# Minibinder substitutions at the HcaR interface

Target, the gammaproteobacterial DNA-binding transcriptional regulator HcaR: MSQTELANCFALLNQQIPNLLLELVDHNAPADARLTLDMFKAEDEIFLPLWDEDYVLCMLPDHPLAQLEKVTPAELHLHDFIECPPCEAHQQTIGLLACDGLAVNLVAKAEHKTQVMHLVQAGLGISFLPTGVLETAQQLVTVPLDGPRMFRRLGLCYPANKTLNPALSAAVKVLSQYNQHKVK

Starting minibinder, 67 residues: GRVKIKADDEDAIEFQNRYLKENLSSDDYYFRGLYLVFESEEDAERFIEALRSSEEVDADGYEVERE

Co-folded model of the target and the binder:
């Protein structure tokens, strides 16, 4: 996820809520709320959208597709591709190619998007990466895919059916201001 | 205004993408995670009708939410 957007959210909390104690914990630890993707919201949670991260093609500067202003799905045919399953942008792109009997050449898989970025930097192939992951990228180029916009939505999940503690309630109110700036 | 539709298997994604290619332009919709989101309710309603009329996919497996 974007470290810039995350830092902006924490700065807003720190500015607006005196004496807030922020504890960042592992996803398995008990917590008052989760920062996650909208598709991971549980039925008993509320999702407060915070920011969006577009998917873009990422490649080395010398890749043949790097000189294009945009890449059509057909132009991806037989290019070496790195997957980070599960990836919704990859699934949608495979579906678009399959409609025309086309495919990419899958050369690697990784569990984390930062690992995918390092494999692209090593010259193994190209991939879809969210813009938030690419904030720390060096010596990489991005090229848009010609087609519908594809993006992921980051936000705060918290309990729907319980009274929130005062710190969480204040945090939700403050972060709602950020939402109005970054998503519809 | 917006309708979001979630599809999560390969046959559903293939039907969805073929429908979109044949009936809409890329300015009329977008993907947010696994959600297909239409800019107009008319287009969403037509897609849902096409999905429910299809013999290729089970429409009851789709998650449909209105925004």
């Amino acid at each position: 996820m974007s470290q810039t957007e995350l830092a902006n959210c924490f700065a807003l909390l720190n500015q607006q809520i005196p004496n807030l104690l922020l504890e960042l914990v592992d996803h398995n630890a008990p917590a008052d709320a989760r920062l996650t993707l909208d598709m991971f919201k549980a039925e008993d949670e509320i999702f407060l959208p915070l920011w969006d991260e577009d998917y873009v093609l990422c490649m080395l500067p010398d890749h043949p597709l790097a000189q294009l202003e945009k890449v059509t799905p057909a132009e991806l045919h037989l290019h070496d591709f790195i997957e980070c399953p599960p990836c919704e942008a990859h699934q949608q792109t495979i579906g678009l190619l399959a409609c025309d009997g086309l495919a990419v050449n899958l050369v690697a898989k990784a569990e984390h998007k930062t690992q995918v970025m390092h494999l692209v930097q090593a010259g193994l192939g190209i991939s879809f990466l969210p813009t938030g992951v690419l904030e720390t990228a060096q010596q990489l180029v991005t090229v848009p895919l010609d087609g519908p916009r594809m993006f992921r939505r980051l936000g705060l999940c918290y309990p729907a059916n319980k009274t929130l503690n005062p710190a969480l309630s204040a945090a939700v109110k403050v972060l709602s201001q950020y939402n109005q700036h970054k998503v519809k | 205004g917006r309708v979001k539709i979630k599809a999560d298997d390969e046959d559903a994604i293939e039907f969805q993408n073929r429908y979109l290619k044949e009936n809409l332009s890329s300015d009329d919709y977008y993907f947010r995670g696994l959600y297909l989101v239409f800019e107009s309710e008319e287009d969403a309603e037509r897609f849902i009708e096409a999905l429910r009329s299809s013999e290729e996919v089970d429409a009851d497996g789709y998650e449909v939410e209105r925004e």

The site combined a helical patch of the target, from Glu88 to Asp100, with a loop and strand from Asp146 to Arg153 and the nearby Asp38 and Met39. The binder's first helix lay on the patch, while its second strand paired with the target backbone at Arg149 and Phe151.

All structures and effects on binding were computed, not measured. Each round modified the best design so far, called the parent sequence.

## The paired strand and its surroundings

Round 1 combined R32W, G33H and L34H. Binder Arg32 had formed a salt bridge with target Asp38, Gly33 a backbone hydrogen bond with target Phe151, and Leu34 had touched target Met39 and Glu88. In silico, the variant's affinity declined sharply relative to the parent sequence. No reliable pose emerged. Bulky rings may have crowded the strand's end, though no single substitution could be blamed.

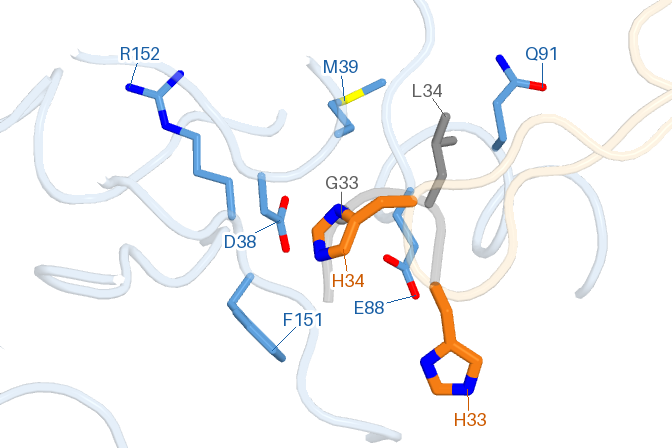
L34H and G33H near target Met39, Glu88 and Phe151, with old side chains gray, new ones orange and target residues blue. Only one of the repeated predictions is pictured each time, with dashes for its possible hydrogen bonds; the text counts only contacts that most of the models share.

Round 2 made R2L, N17I, L34S and Y35F. Binder Arg2 had no lasting contact; Asn17 had touched target Gly95 and Leu96, Leu34 target Met39 and Glu88, and Tyr35 target Met39. With these substitutions, predicted binding appeared essentially unaffected, and the parent sequence stayed. Ile17 additionally reached target Cys99, Ser34 kept only Glu88, and Phe35 shifted to target Asp38, so gains and losses may have cancelled.

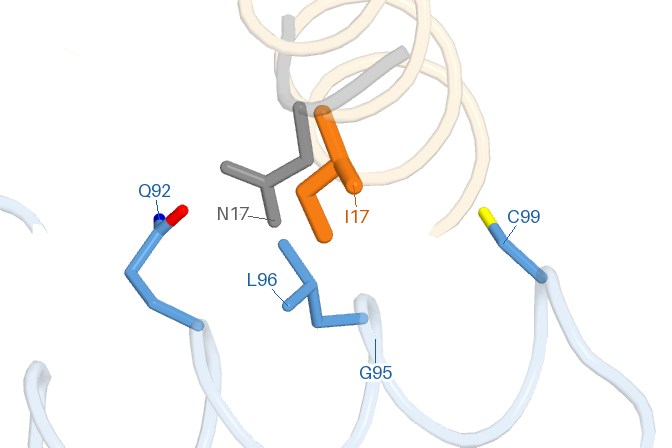
N17I beside target Gly95, Leu96 and Cys99.

Round 3 tried G33P alone, where the binder's backbone had bonded to target Phe151. The binder with G33P was predicted to underperform the parent sequence by a wide margin. It could not be placed with confidence. Proline lacks an amide hydrogen and restricts the backbone, either of which could have disrupted strand pairing.

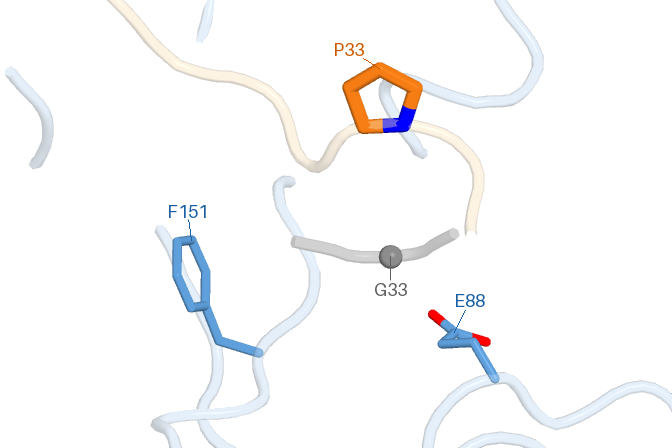
G33P laid onto the earlier design's pose, near target Glu88 and Phe151.

Round 4 introduced S26A, F31L and Y35R. Binder Ser26 had rested on target Gly147 and Pro148, Phe31 among target Gln92, Pro148 and Met150, and Tyr35 on target Met39. Together they greatly weakened the modelled interaction. The pose became uncertain, perhaps because leucine could not fill the space that the ring had occupied between the target's helix and strand.

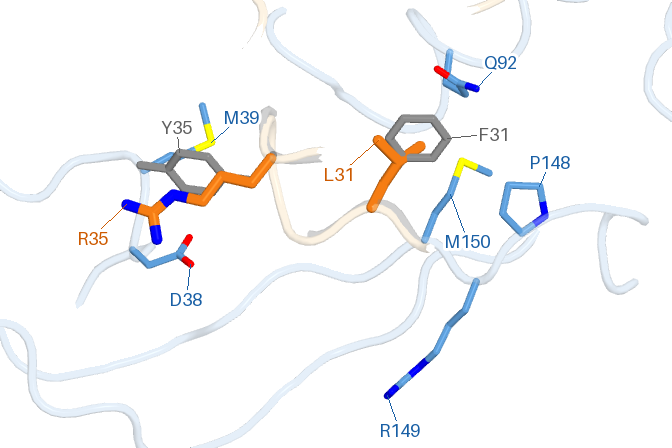
F31L and Y35R with target Met39, Gln92, Pro148 and Met150.

Round 5 made I13H, E14M, Y29W and R32L. Binder Ile13 and Glu14 had grazed the helical patch, Tyr29 had touched target Pro148, and Arg32 had paired with target Asp38. Compared with the parent sequence, the set was predicted to reduce affinity. His13 and Met14 made no lasting contact, and Trp29 kept Pro148. Leu32 lay along target Phe151 to Arg153 without the salt bridge, a plausible cost.

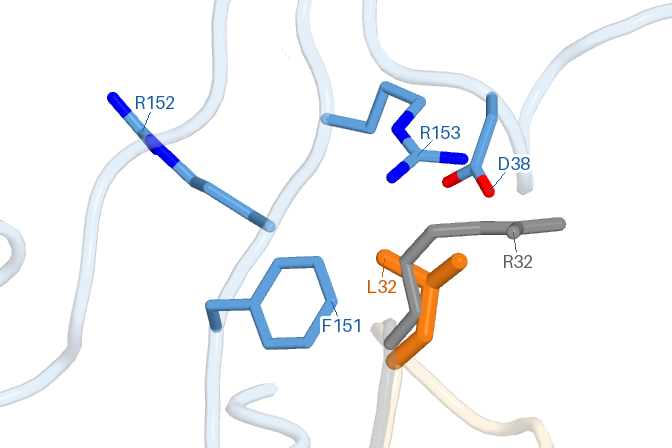
R32L with target Asp38, Phe151, Arg152 and Arg153.

## The first helix and the loops flanking the strand

Round 6 combined I13L, N17A, K21R and S26D. Binder Ile13 had brushed target Gln91, Gln92 and Gly95; Asn17 had met target Gly95 and Leu96; Lys21 had paired with target Asp100; and Ser26 had touched target Gly147 and Pro148. In the model, the variant seemed to bind more strongly, and it became the parent sequence. Leu13 settled against Gln91, and binder Glu14 gained target Ala98. The other three kept their partners, although Asp26 sat near the like-charged target Asp146. Small, helix-favoring alanine may have helped seat the helix.

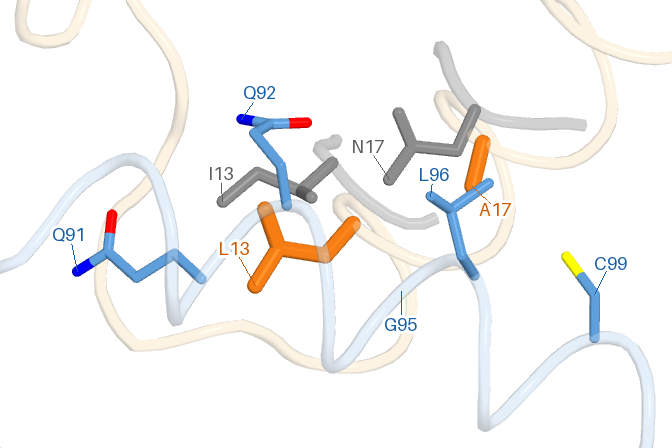
N17A and I13L facing target Gln91, Gly95 and Leu96.

Round 7 made L34P, E49S and G61K. Of these binder positions, only Leu34 had steadily touched the target, at Met39 and Glu88. Computed affinity improved over the parent sequence, and all three substitutions were carried forward. Pro34 kept the same partners, so contacts did not explain the gain; proline may have stiffened the loop in a suitable shape.

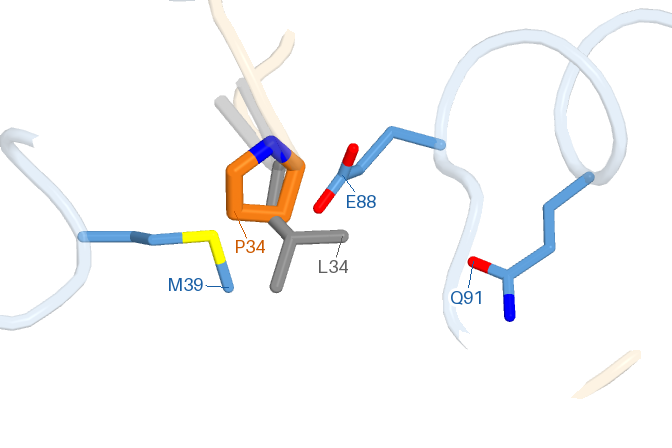
L34P near target Met39, Glu88 and Gln91.

Round 8 tested R32Y alone. Besides pairing with target Asp38, binder Arg32 had lain against target Phe151 and the like-charged Arg153. In the presence of R32Y, predicted binding appeared diminished. Tyr32 kept that packing and hydrogen-bonded to Asp38, while binder Tyr35 lost target Met39 and binder Arg2 approached Arg153. A neutral hydroxyl was probably an incomplete replacement for the charge.

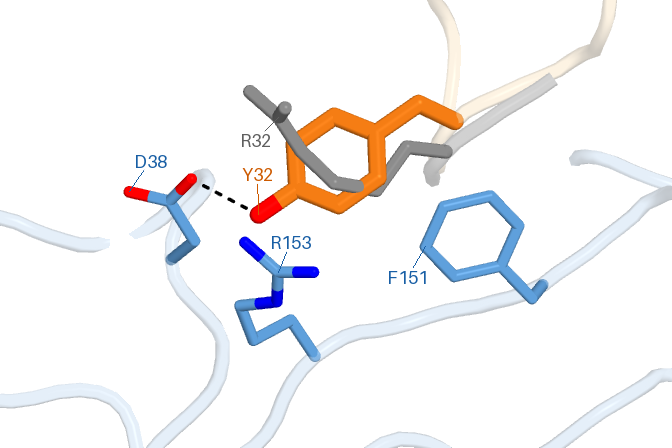
R32Y beside target Asp38, Phe151 and Arg153.

Round 9 introduced A12L, L13W, A17N and D26S. Binder Ala12 had lacked a steady partner, Leu13 had touched target Gln91, Ala17 target Gly95 and Leu96, and Asp26 target Gly147 and Pro148. This binder fell far short of the parent sequence in the prediction. Trp13 added target Gln92, but Asn17 lost Gly95, and binder Gln16 lost its hydrogen bond to Gln92. Binder Glu14 and Tyr35 also shed contacts, suggesting that the added bulk had displaced the helix.

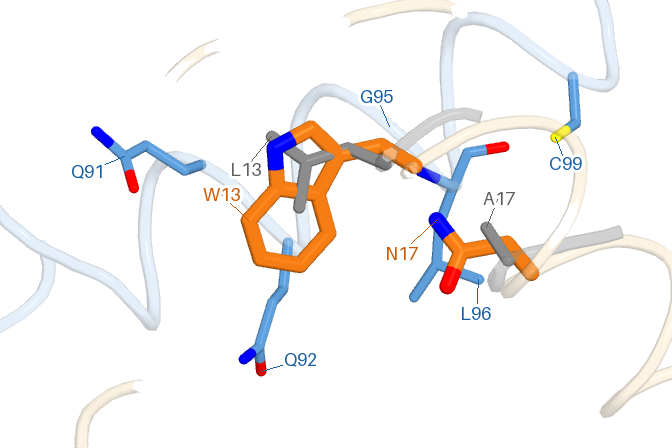
A17N and L13W opposite target Gln91, Gln92, Gly95 and Leu96.

Round 10 made L13H, E14D and G33N. Binder Leu13 had touched target Gln91, Glu14 target Ala98 and Cys99, and Gly33 had bonded to target Phe151. Their net effect was to weaken the predicted interaction. His13 and Asn33 both gained hydrogen bonds to target Glu88, but Asp14 lost contact. Aspartate was probably too short, and the new polar bonds may not have repaid the cost of shedding water.

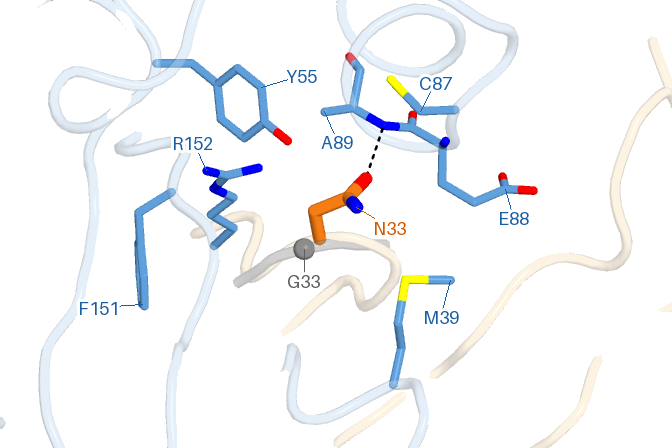
G33N among target Tyr55, Glu88 and Phe151.

Round 11 combined A17H, G33N and Y35I, at binder positions that had met target Gly95 and Leu96, Phe151, and Met39, respectively. Compared with the parent sequence, they were predicted to reduce affinity greatly. His17 hydrogen-bonded to target Gln92 and Asn33 to target Tyr55, while Ile35 disengaged. Enlarging two small residues and losing the tyrosine's packing may have outweighed those bonds.

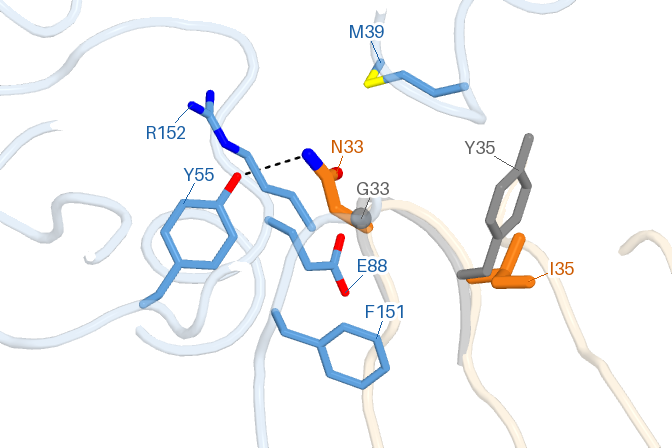
G33N and Y35I with target Met39, Tyr55, Glu88 and Phe151.

## Charged positions in and around the interface

Round 12 made E14Q, R18Q, D26N and R32D. Binder Glu14 had touched target Ala98 and Cys99, Arg18 had grazed Cys99, Asp26 had met target Gly147 and Pro148, and Arg32 had paired with target Asp38. The modelled variant seemed to bind much less strongly than the parent sequence. Gln14 kept only Ala98, and Asp32 faced Asp38 with the same charge. Turning that attraction into repulsion was the likeliest cause, though it was not isolated.

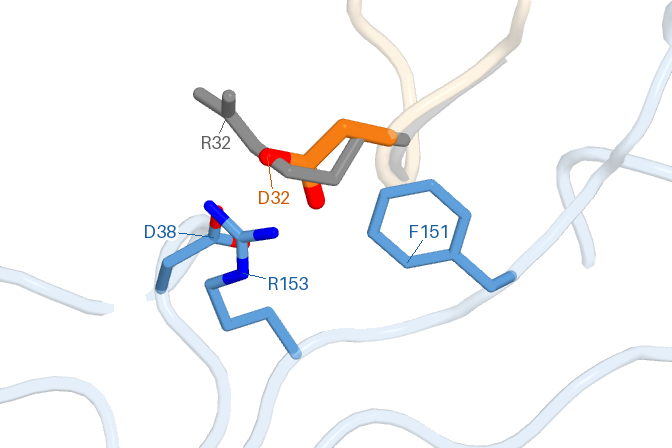
R32D near target Asp38, Phe151 and Arg153.

Round 13 tested D8L, at a binder loop position with no persistent target contact. In silico, affinity improved, and the variant became the parent sequence. Leu8 did not engage the target either, so contacts offered no explanation. An indirect effect on loop shape or overall charge was possible.

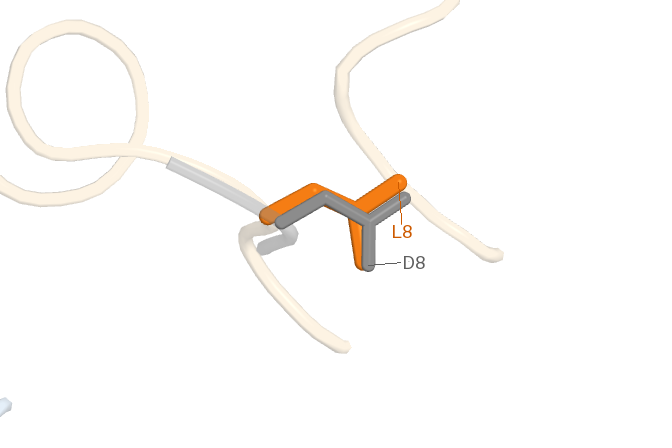
D8L, with no target residue close enough to be drawn.

Round 14 introduced L13I, A17K and R21K along the binder's first helix. The old residues had met target Gln91, Gly95 and Leu96, and Asp100, respectively. In their replacements' presence, computed binding appeared greatly diminished. Ile13 merely brushed Gly95, Lys17 bonded to the Leu96 backbone, and Lys21 made no salt bridge. Binder Gln16 also lost target Gln92. Since Ile13 and Lys21 had both been in the starting design, the long Lys17 was the main suspect for shifting the helix.

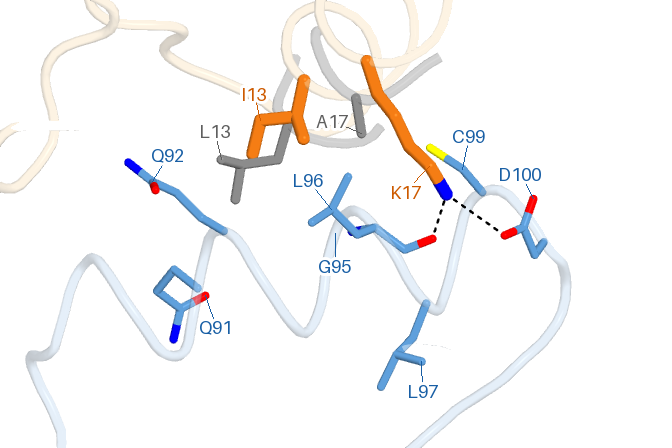
A17K and L13I facing target Gln91, Gly95, Leu96 and Cys99.

## The strand and turn along target Pro148 to Arg153

Round 15 combined L13N, R32W, G33H and Y35L, at binder positions whose target partners had included Gln91, Asp38, Phe151 and Met39, respectively. This binder was predicted to underperform the parent sequence severely. No dependable pose was found, as in round 1, which suggested that the shared R32W and G33H pair was poorly accommodated.

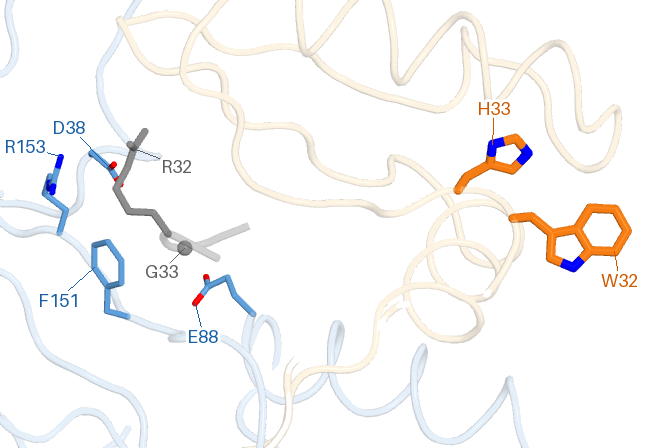
R32W and G33H laid onto the earlier design's pose, near target Asp38, Glu88, Phe151 and Arg153.

Round 16 made L13G, Y29Q and F31I. Binder Leu13 had touched target Gln91, Tyr29 target Pro148, and Phe31 target Gln92, Pro148 and Met150. The upshot was a far weaker predicted interaction. The binder's placement was unresolved. Removing both rings probably stripped away nonpolar packing, and glycine may have loosened the helix.

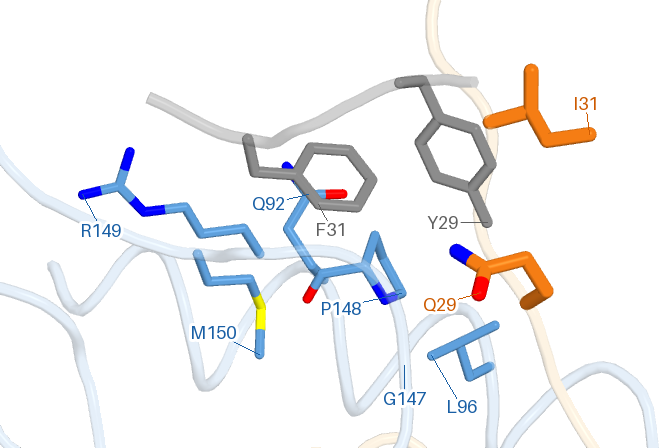
F31I and Y29Q laid onto the earlier design's pose, near target Gln92, Pro148 and Met150.

Round 17 tested R32F alone, replacing the binder's salt-bridge partner for target Asp38. Compared with the parent sequence, it was predicted to reduce affinity sharply. Phe32 lay against target Asp38, Phe151 and Arg153, while binder Glu14 lost target Cys99 and binder Tyr35 lost target Met39. Unlike tyrosine, phenylalanine offered the carboxylate no hydrogen bond, which may explain the larger drop.

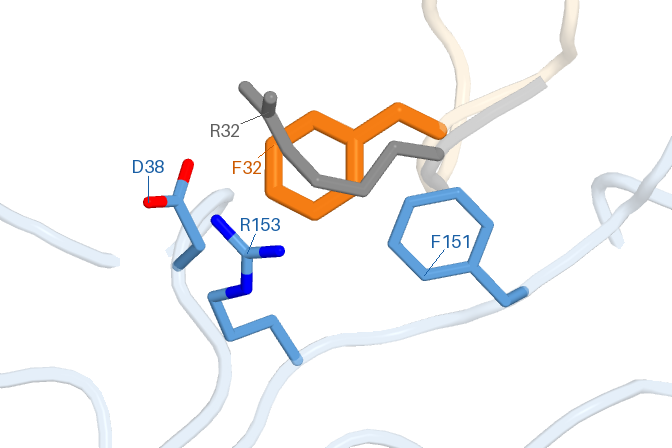
R32F beside target Asp38, Phe151 and Arg153.

Round 18 introduced Q16H, R21K, Y29F and G33Y. These binder positions had engaged target Gln92, Asp100, Pro148 and Phe151, respectively. In the model, the variant seemed to bind far less strongly than the parent sequence. Lys21 and Phe29 kept their partners, and Tyr33 reached widely, including to target Leu37, Tyr55 and Pro86. However, His16 and binder Glu14 lost contact, and binder Pro34 left target Glu88. Making room for tyrosine may have levered the helix away.

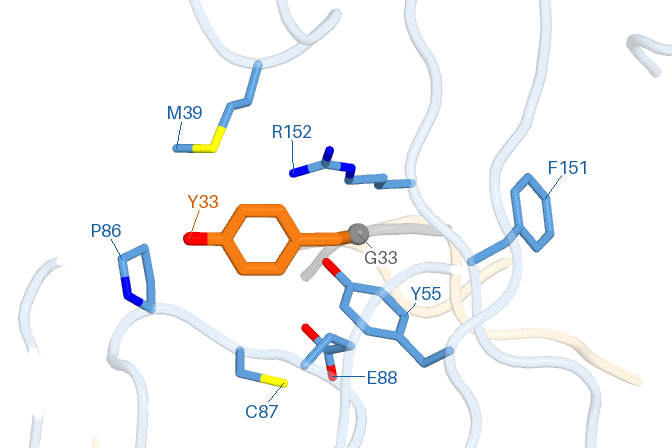
G33Y among target Met39, Tyr55, Pro86, Glu88 and Phe151.

## The whole interface

The best design came from round 13 and carried D8L, I13L, N17A, K21R, S26D, L34P, E49S and G61K. It was predicted to bind far better than the starting design, with a confidently modelled interface.

Final sequence: GRVKIKALDEDALEFQARYLRENLSDDDYYFRGPYLVFESEEDAERFISALRSSEEVDADKYEVERE

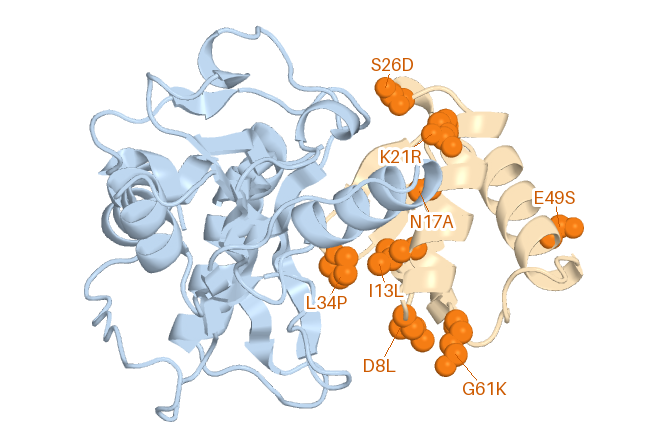
The final complex, with the target pale blue, the binder pale orange and side chains that differ from the start as orange spheres.

The predictions favored a binder strand paired with target Arg149 and Phe151, with aromatic residues at binder positions 29 to 31 covering target Pro148 to Phe151. They favored Arg32 opposite target Asp38, the side-chain preference best supported by single substitutions. In the binder's adjoining turn and strand, they favored Gly33, then Pro34 and Tyr35 against target Met39.

On the binder's helix, the preferred combination was Leu13 against target Gln91, Glu14 reaching target Ala98 and Cys99, Gln16 bonding to target Gln92, a small Ala17 over target Gly95 and Leu96, and a positive residue at 21 for target Asp100. These preferences rested on grouped substitutions, and isoleucine at 17 was tolerated in one such group.

The predictions disfavored neutral or acidic replacements for binder Arg32, every tested replacement for Gly33, and combinations that put an aliphatic residue at 31 or histidine or lysine at 17. Extra contacts from larger side chains brought no predicted benefit when existing contacts were lost along the way.